User: The target is a DUF2750 domain-containing protein from Alteromonadaceae: MATAIPTDVETLIENIRIEQFWWDGVQIKIPFHCVYACIPNPVADEWKLINGVKVPLIRVDKYLIPLWDPFHQNMSEMPKLAVVISHHKGNQFGLFAYPADHIDEHIMLSYDEWFETQSSFQ

The starting design is an 87-residue minibinder: LPLFLLLVLAYLKKNSEQQALDGGEDLAQELSRRYQSGELKREADALRAEWKSKPKAERKAFARRKFIEAMESGDMASFGFRSVRRR

Predicted complex (target, then binder):
Amino acid sequence: MATAIPTDVETLIENIRIEQFWWDGVQIKIPFHCVYACIPNPVADEWKLINGVKVPLIRVDKYLIPLWDPFHQNMSEMPKLAVVISHHKGNQFGLFAYPADHIDEHIMLSYDEWFETQSSFQ
Amino acid sequence: LPLFLLLVLAYLKKNSEQQALDGGEDLAQELSRRYQSGELKREADALRAEWKSKPKAERKAFARRKFIEAMESGDMASFGFRSVRRR
């Protein structure tokens, strides 16, 4: 078993940094590379009606993006944090935010561990 | 800078605020619909079943491949974007 790469470097290459945060009693785990920013005390610049739900739009840099409650679709109050997600799908690019009460320390998972965590999600 | 972040930055330089807003609304709605319908759970269960069907020696490589494919395609279902845990 010979390698030109030190064991510590191999571990970093084979592991995924996972950001963790809480909203409404639920912990959400997202790969770090999907997180664009974390905004404390977000302020709604506008509100937009999307599928019959009033969704606050917050300003992040030059963008105005939806702050979307993934579980209830209705937000009665602005959250303490907004976790901004950048996402691609095909040629679509978009920014949106999930609300959060607080952010936990990140974790490092192997690809197996991440895959196992995903599949145990109800 | 990671390649993914570099690509995101280049894309943001070229786009208007409206394009980012429209894309974000579409993606957030789709993820919410897939979650509420149970589609994300079924997809995750199917991927896990396929992963478990592999010989143990092949499972890590399979998981890595699926992660990379999801990142390249932008389909985040295999990442378990949501980990729901009730108190």

Where does it sit on the target?

Reply: The binder's second helix lies across a largely hydrophobic surface that includes target Tyr63, Trp68 and Phe96. Its third and fourth helices meet the target helix bearing Tyr111 and Phe115, and a loop and short strand follow, reaching target Phe121. All structures and binding effects here are computed predictions rather than laboratory measurements.

User: What is the verdict on Phe81Trp/Val84Glu in the binder?

Reply: Beneficial, by prediction. In the binder's loop, Phe81 only grazes the target, whereas the larger Trp81 rests against target Ile30, Ile85, Tyr98 and Phe121. On the strand, Glu84 trades valine's contact with target Phe121 for a backbone hydrogen bond with target Gln27. Fuller packing and strand pairing could both contribute. This mutant becomes the current lead, on which further substitutions are made.

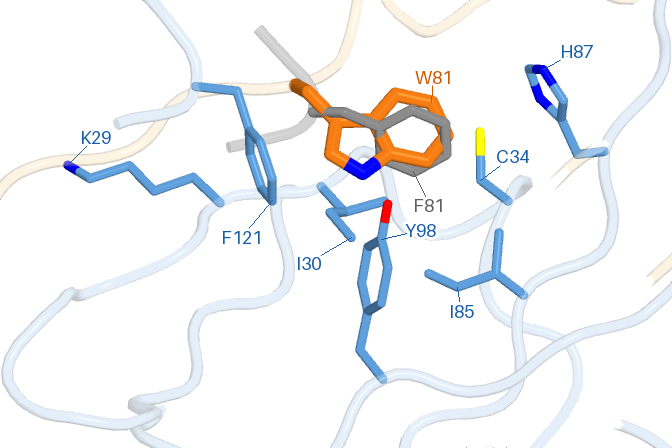
Phe81Trp, with the old side chain gray, the new one orange and target residues, including Ile30, Ile85 and Tyr98, blue. Here and below, any dashes link polar atoms that lie close in one sampled model; the description keeps to bonds found in a majority of the models.

User: Does Ala20Ile reduce the binder's affinity for the target?

Reply: No, predicted affinity rises sharply. Ala20, in the binder's second helix, reaches only target Tyr63. Isoleucine keeps that contact and extends to target Phe93, Gly94 and Leu95, probably filling hydrophobic space that a methyl group leaves empty. The binder's first helix also gains contacts with target His33, Tyr36 and Ser86. Ile20 is carried forward.

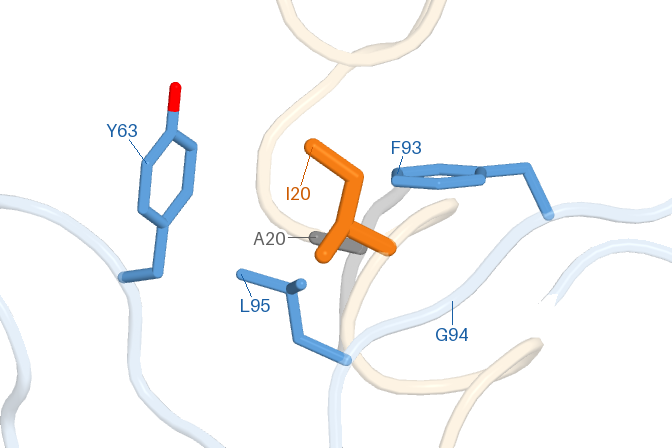
Ala20Ile beside target Tyr63, Phe93, Gly94 and Leu95.

User: Tell me whether Met71Leu/Ser83Phe binds better or worse than the current lead.

Reply: Better, in the model. In the binder's fourth helix, Met71 skims target His88, while Leu71 settles against target His33. On the strand, Ser83 hardly engages, but Phe83 lies against target Val26, Ile28 and Tyr98, a nonpolar patch suited to an aromatic ring. This comparison cannot divide the credit, and both substitutions join the current lead.

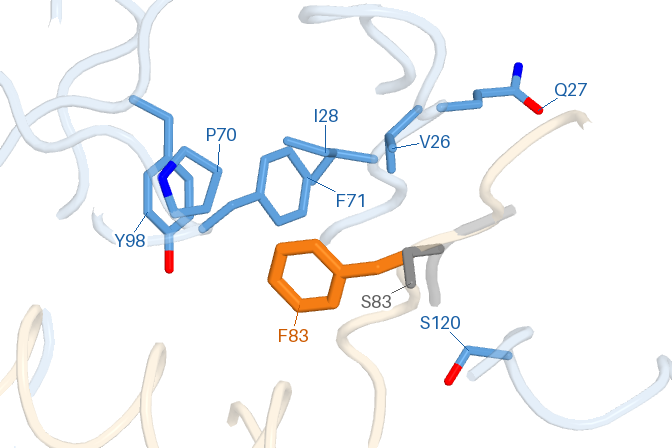
Ser83Phe with target Val26, Ile28 and Tyr98.

User: Identify the impact of Phe4Ser/Gln29Ile on binding strength.

Reply: Predicted strength is essentially unaffected. Ser4, in the binder's first helix, still touches target His33 as phenylalanine does. In the second helix, Ile29 gives up glutamine's hydrogen bond to target Asn51, keeps target Trp68 and adds target Ile50, perhaps an even exchange of polar for nonpolar contact. Neither substitution is kept.

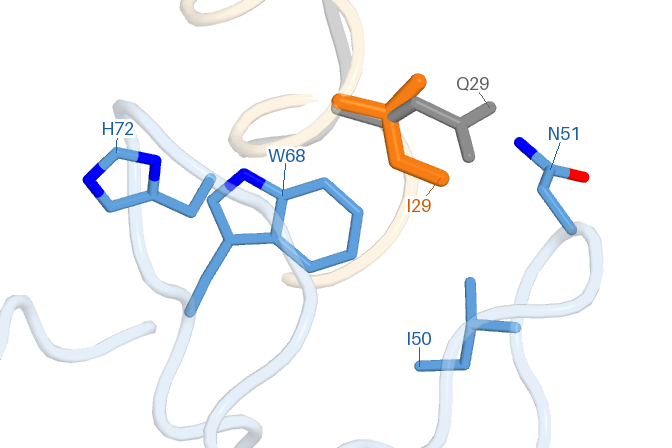
Gln29Ile near target Ile50, Asn51 and Trp68.

User: Is the Leu27Trp/Lys41Thr mutant an improvement over the current lead?

Reply: No, it is predicted to be a large step backward. Leu27, in the binder's second helix, fits against target His87, Gln92 and Phe93, while tryptophan meets target His87 and Phe96. In the third helix, Thr41 touches target Phe121, where lysine only brushes target Ser120. The binder shifts, and its first helix loses contacts with target His33, Tyr36 and Phe93. Crowding by tryptophan is a plausible cause, though it is not tested alone. The current lead stands.

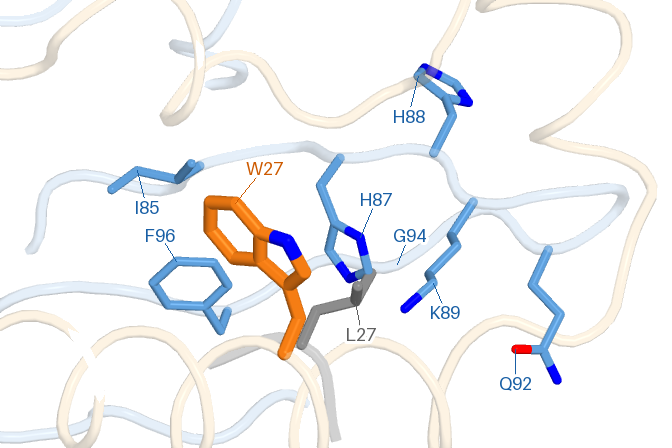
Leu27Trp among target His87, Gln92 and Phe96.

User: Verdict on Gln36Ala/Glu72Ala?

Reply: Neutral, as modelled. Alanine removes the hydrogen bond from Gln36, in the binder's second helix, to the backbone of target Phe71. Position 72, in the fourth helix, scarcely reaches target His88 with either side chain. That hydrogen bond appears dispensable, and the current lead is unchanged.

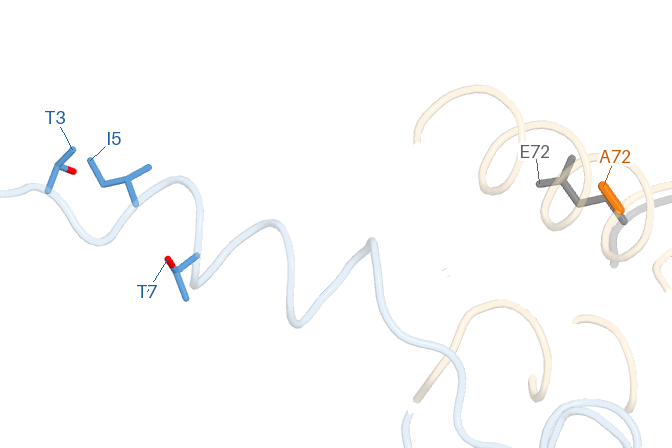
Glu72Ala with target Thr3, Ile5 and Thr7.

User: Does Leu3Phe reduce affinity?

Reply: No, computed affinity seems steady. Near the start of the binder's first helix, leucine touches target Asp8, and phenylalanine touches target Ile5 instead. The ring finds a more hydrophobic partner without evident benefit, so it is not adopted.

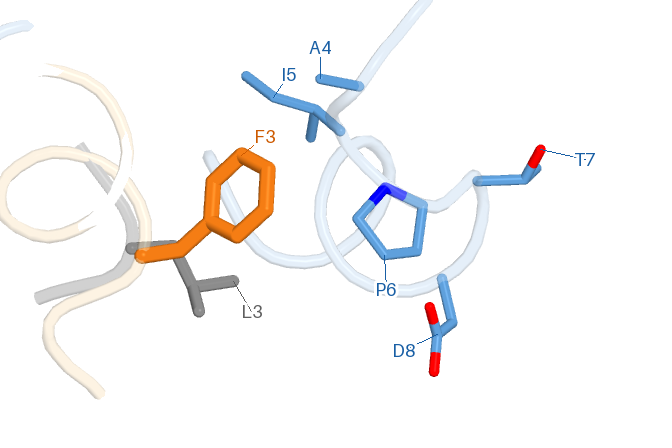
Leu3Phe alongside target Ile5, Pro6 and Asp8.

User: Does Asp26Tyr leave binding better or worse than in the current lead?

Reply: Neither; predicted binding looks about equal. Asp26, in the binder's second helix, hydrogen-bonds to target Gln92, and tyrosine leans against that same residue. Elsewhere, binder Glu30 loses its salt bridge to target Lys89, while binder Asp75 and Lys60 form bridges to target Lys89 and Glu14, respectively. These changes may offset one another. Asp26 stays.

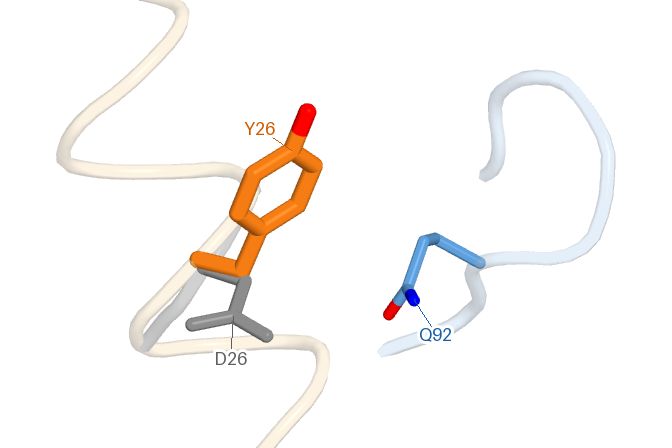
Asp26Tyr next to target Gln92.

User: What is the impact of Ile20Trp on binding strength?

Reply: Modelled strength falls steeply. Tryptophan retains target Tyr63 and Leu95 but loses isoleucine's contacts with target Phe93 and Gly94. The binder's first helix also loses contacts with target His33, His88 and Phe93. Taken with alanine, this suggests a space of limited size, which alanine underfills and tryptophan cannot enter properly. Ile20 remains.

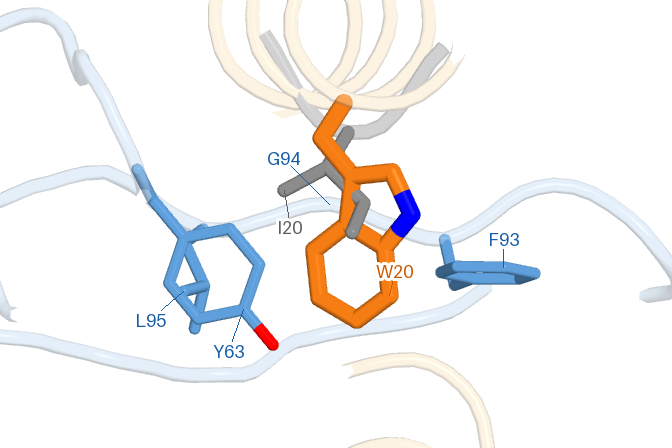
Ile20Trp with target Tyr63, Phe93, Gly94 and Leu95.

User: Does Gly24Thr/Asp75Trp improve on the current lead?

Reply: No, the prediction is a major setback. In the current lead, Gly24 of the second helix lies close to target Pro66 and the strand from Phe93 to Phe96, while the binder's loop residue Asp75 touches target Lys89. The mutant cannot be placed reliably on the target, so its contacts are unknown. There may be no room for a side chain at position 24, but the bulky Trp75 could also be responsible. Both are dropped.

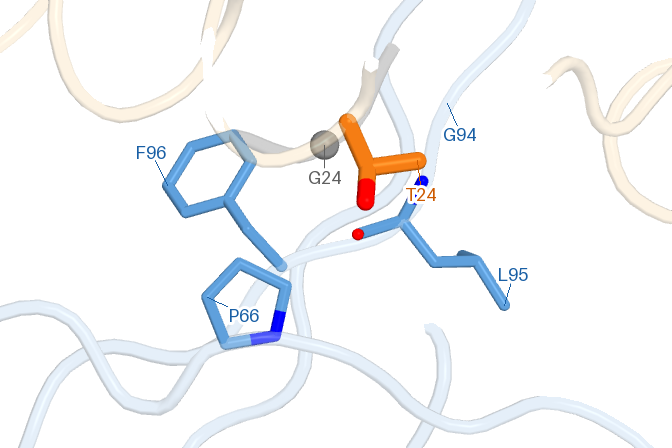
Gly24Thr with target Pro66, Gly94, Leu95 and Phe96.

User: What is the verdict on Arg34Tyr/Ala77Gln?

Reply: Strongly detrimental, by prediction. In the binder's second helix, Tyr34 removes arginine's positive charge from beside target Lys89 and contacts both that lysine and target His87. In the loop, Gln77 hydrogen-bonds to the backbone of target Ser86, where alanine merely grazes target His87. Both sound favorable locally, yet the binder moves and, despite some new contacts, its first helix loses packing against target His33, Tyr36 and Phe93. That displacement may outweigh the gains, and either substitution could cause it. Neither is kept.

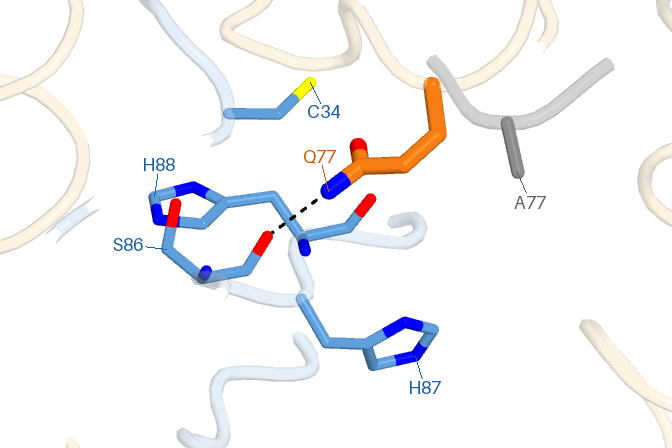
Ala77Gln near target Cys34, Ser86, His87 and His88.

User: Does Trp81His reduce the binder's affinity?

Reply: Yes, affinity is expected to decrease. In the current lead, Trp81 nestles among target Ile30, Cys34, Ile85, His87, Phe96 and Tyr98. Of these, histidine keeps only Ile30 and Tyr98. It adds a hydrogen bond to that tyrosine, which apparently cannot repay the lost hydrophobic packing. Trp81 stays.

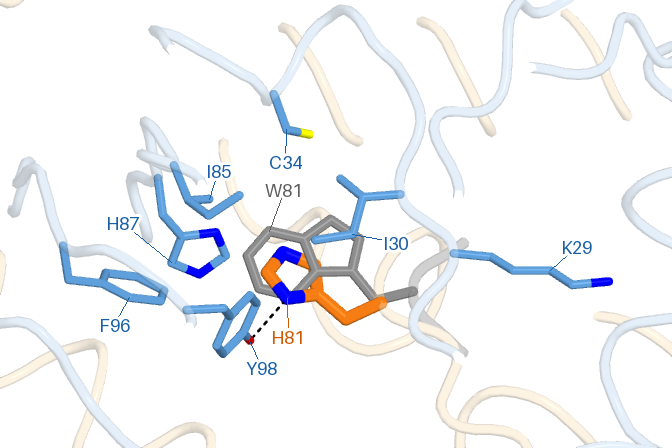
Trp81His amid target Ile30, Cys34, Ile85, Phe96 and Tyr98.

User: Tell me whether Leu3Arg/Glu72Leu binds better or worse than the current lead.

Reply: Neither; the two are predicted to bind about equally. Binder Arg3 keeps leucine's contact with target Asp8 and adds a salt bridge to it, while binder position 72 still hardly meets target His88. A peripheral charge pair may gain little because water competes for both partners. The current lead holds.

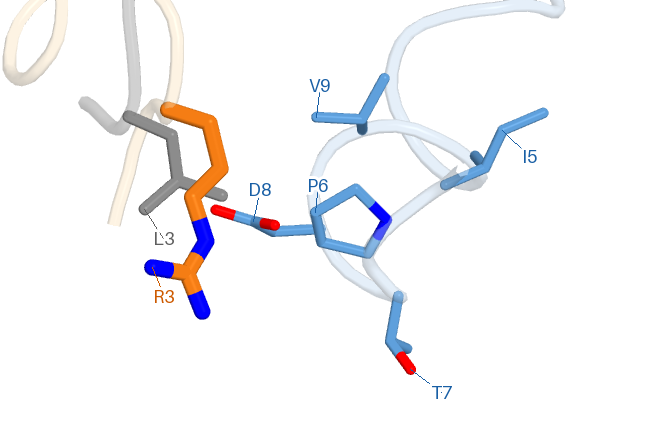
Leu3Arg beside target Ile5, Asp8 and Val9.

User: Identify the impact of Leu3Phe/Phe83Ser on binding strength.

Reply: Computed strength decreases. Binder Phe3 exchanges target Asp8 for target Ile5, Pro6 and Val9, while Ser83 gives up phenylalanine's packing against target Val26, Ile28 and Tyr98, leaving only glancing contacts. Since Leu3Phe alone is neutral, the missing ring at position 83 is the likely cause. The mutant is set aside.

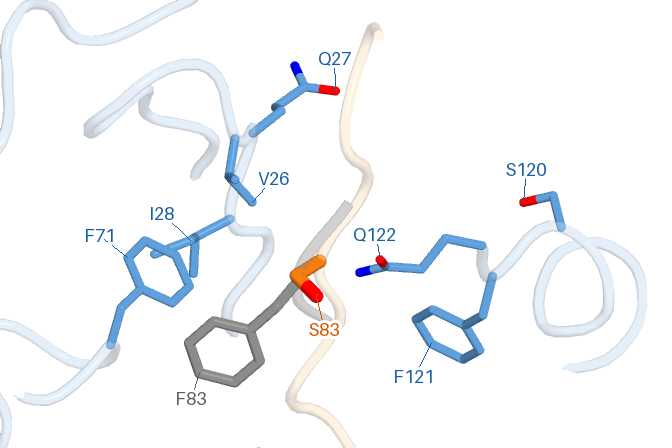
Phe83Ser with target Val26, Gln27, Ile28 and Phe121.

User: Is Trp51Val/Lys60His an improvement over the current lead?

Reply: No, it is on par in the model. Trp51, in the binder's third helix, covers target Asp112, Phe115 and Glu116, of which valine keeps only Phe115. In the fourth helix, Lys60 hydrogen-bonds through its backbone to target Asp112. Histidine instead bonds to the backbone of target Glu14 and lies against target Glu14, Tyr111 and Asp112. Either the large ring is unnecessary or histidine compensates for it. Neither substitution is carried forward.

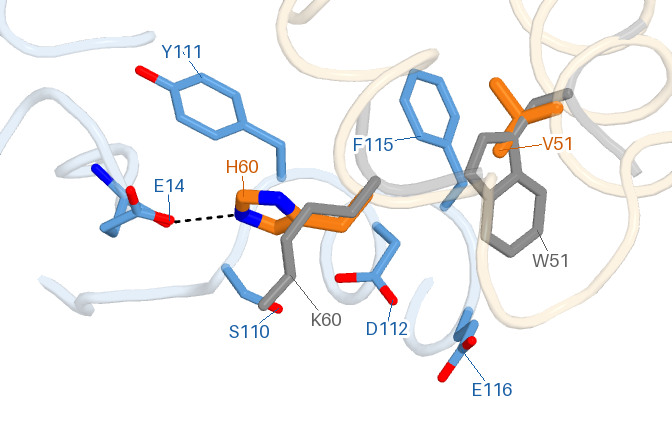
Trp51Val/Lys60His near target Glu14, Tyr111, Asp112 and Phe115.

User: Verdict on Gly24Leu/Arg86Tyr?

Reply: Predicted to be highly detrimental. In the current lead, Gly24 sits close to the target strand around Gly94, and binder Arg86, just beyond its own strand, pairs backbone to backbone with target Gly25. No trustworthy arrangement emerges for the mutant, so there are no new contacts to read. The resemblance to Gly24Thr/Asp75Trp points toward crowding at position 24, although each mutant carries another substitution. The current lead is retained.

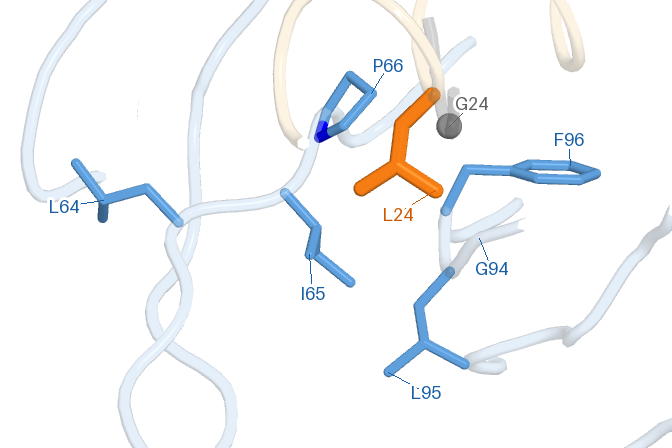
Gly24Leu with target Ile65, Pro66, Gly94 and Phe96.

User: Does Glu25Tyr/Asp26Thr reduce affinity?

Reply: No, modelled affinity seems steady. In the binder's second helix, Tyr25 loses glutamate's salt bridge to target Lys48, but still touches target Lys48, Ile50 and Pro66 and adds target Leu57. Thr26 replaces aspartate's hydrogen bond to target Gln92 with simple contact, and binder Gln29 loses its bond to target Asn51. Extra packing may balance the polar losses. The current lead stays.

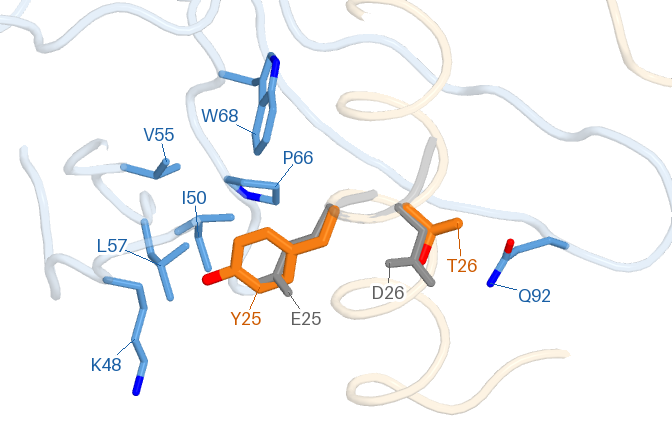
Glu25Tyr/Asp26Thr beside target Lys48, Ile50, Leu57 and Gln92.

User: Does Trp81Asn leave binding better or worse than in the current lead?

Reply: Worse, by prediction. The small, polar asparagine only brushes target Ile28, Lys29, Ile30 and Phe121, giving up tryptophan's packing in the pocket lined by target Ile85, Phe96 and Tyr98. As with phenylalanine and histidine, a smaller side chain seems unable to fill that pocket. Trp81 is kept.

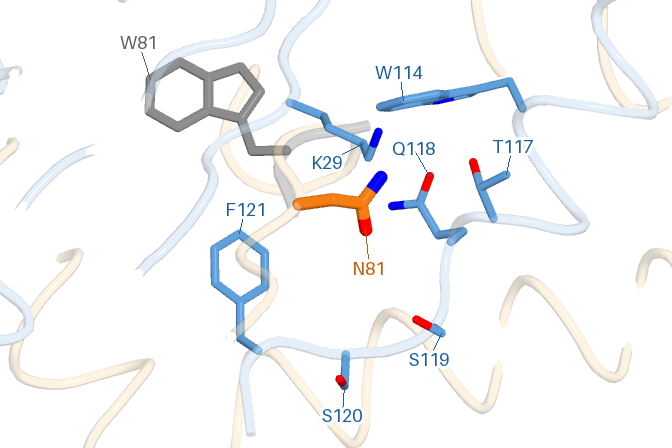
Trp81Asn with target Lys29, Trp114 and Phe121.

User: What is the impact of Phe83His on binding strength?

Reply: Predicted strength decreases. Phenylalanine spans target Val26, Ile28 and Tyr98, whereas histidine holds only Ile28 of that patch. Nearby, packing against target Lys29 passes from binder Glu84 to binder Arg82. Together with serine, this suggests that the patch prefers a large nonpolar side chain, for which a smaller polar ring is a poor substitute. Phe83 stays.

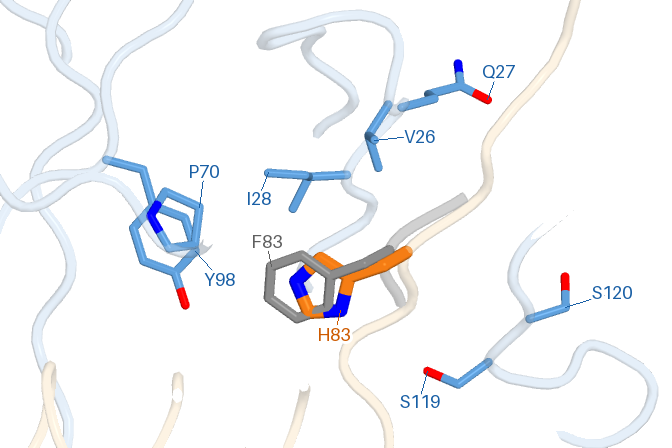
Phe83His near target Val26, Ile28 and Tyr98.

User: Which design ranks best overall?

Reply: The one carrying Ala20Ile/Met71Leu/Phe81Trp/Ser83Phe/Val84Glu, which has a confidently modelled interface and is predicted to bind far better than the start.

Its sequence is: LPLFLLLVLAYLKKNSEQQILDGGEDLAQELSRRYQSGELKREADALRAEWKSKPKAERKAFARRKFIEALESGDMASFGWRFERRR

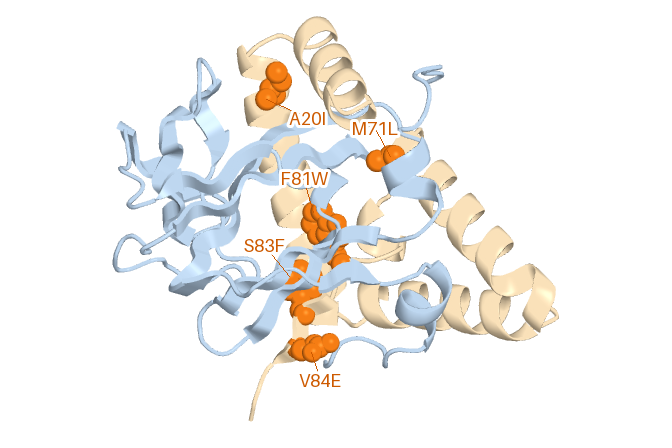
The whole final complex, with the target pale blue, the binder pale orange and the side chains that differ from the start as orange spheres.

User: What does this target want from a binder?

Reply: The predictions favor hydrophobic side chains sized to their sites. Binder position 20 does best with the medium-sized isoleucine, against target Tyr63 and Phe93 through Leu95. Position 81 favors tryptophan in the pocket around target Ile30, Ile85 and Tyr98, and position 83 favors phenylalanine over target Val26 and Ile28, where the binder's strand pairs with the target's backbone. Binder Leu71 and Glu84 belong to the best design, but their separate contributions are unknown.

The substitutions tried at binder positions 3, 4, 25, 26, 29, 36, 51, 60 and 72, mostly in pairs, make little predicted difference, even when a salt bridge or hydrogen bond comes or goes. The models disfavor smaller or polar residues at 81 and 83, and either a tiny or a very bulky one at 20. On the less certain evidence of paired substitutions, they also favor keeping binder Gly24 and Leu27, and avoiding changes that shift the binder and loosen its first helix from the target.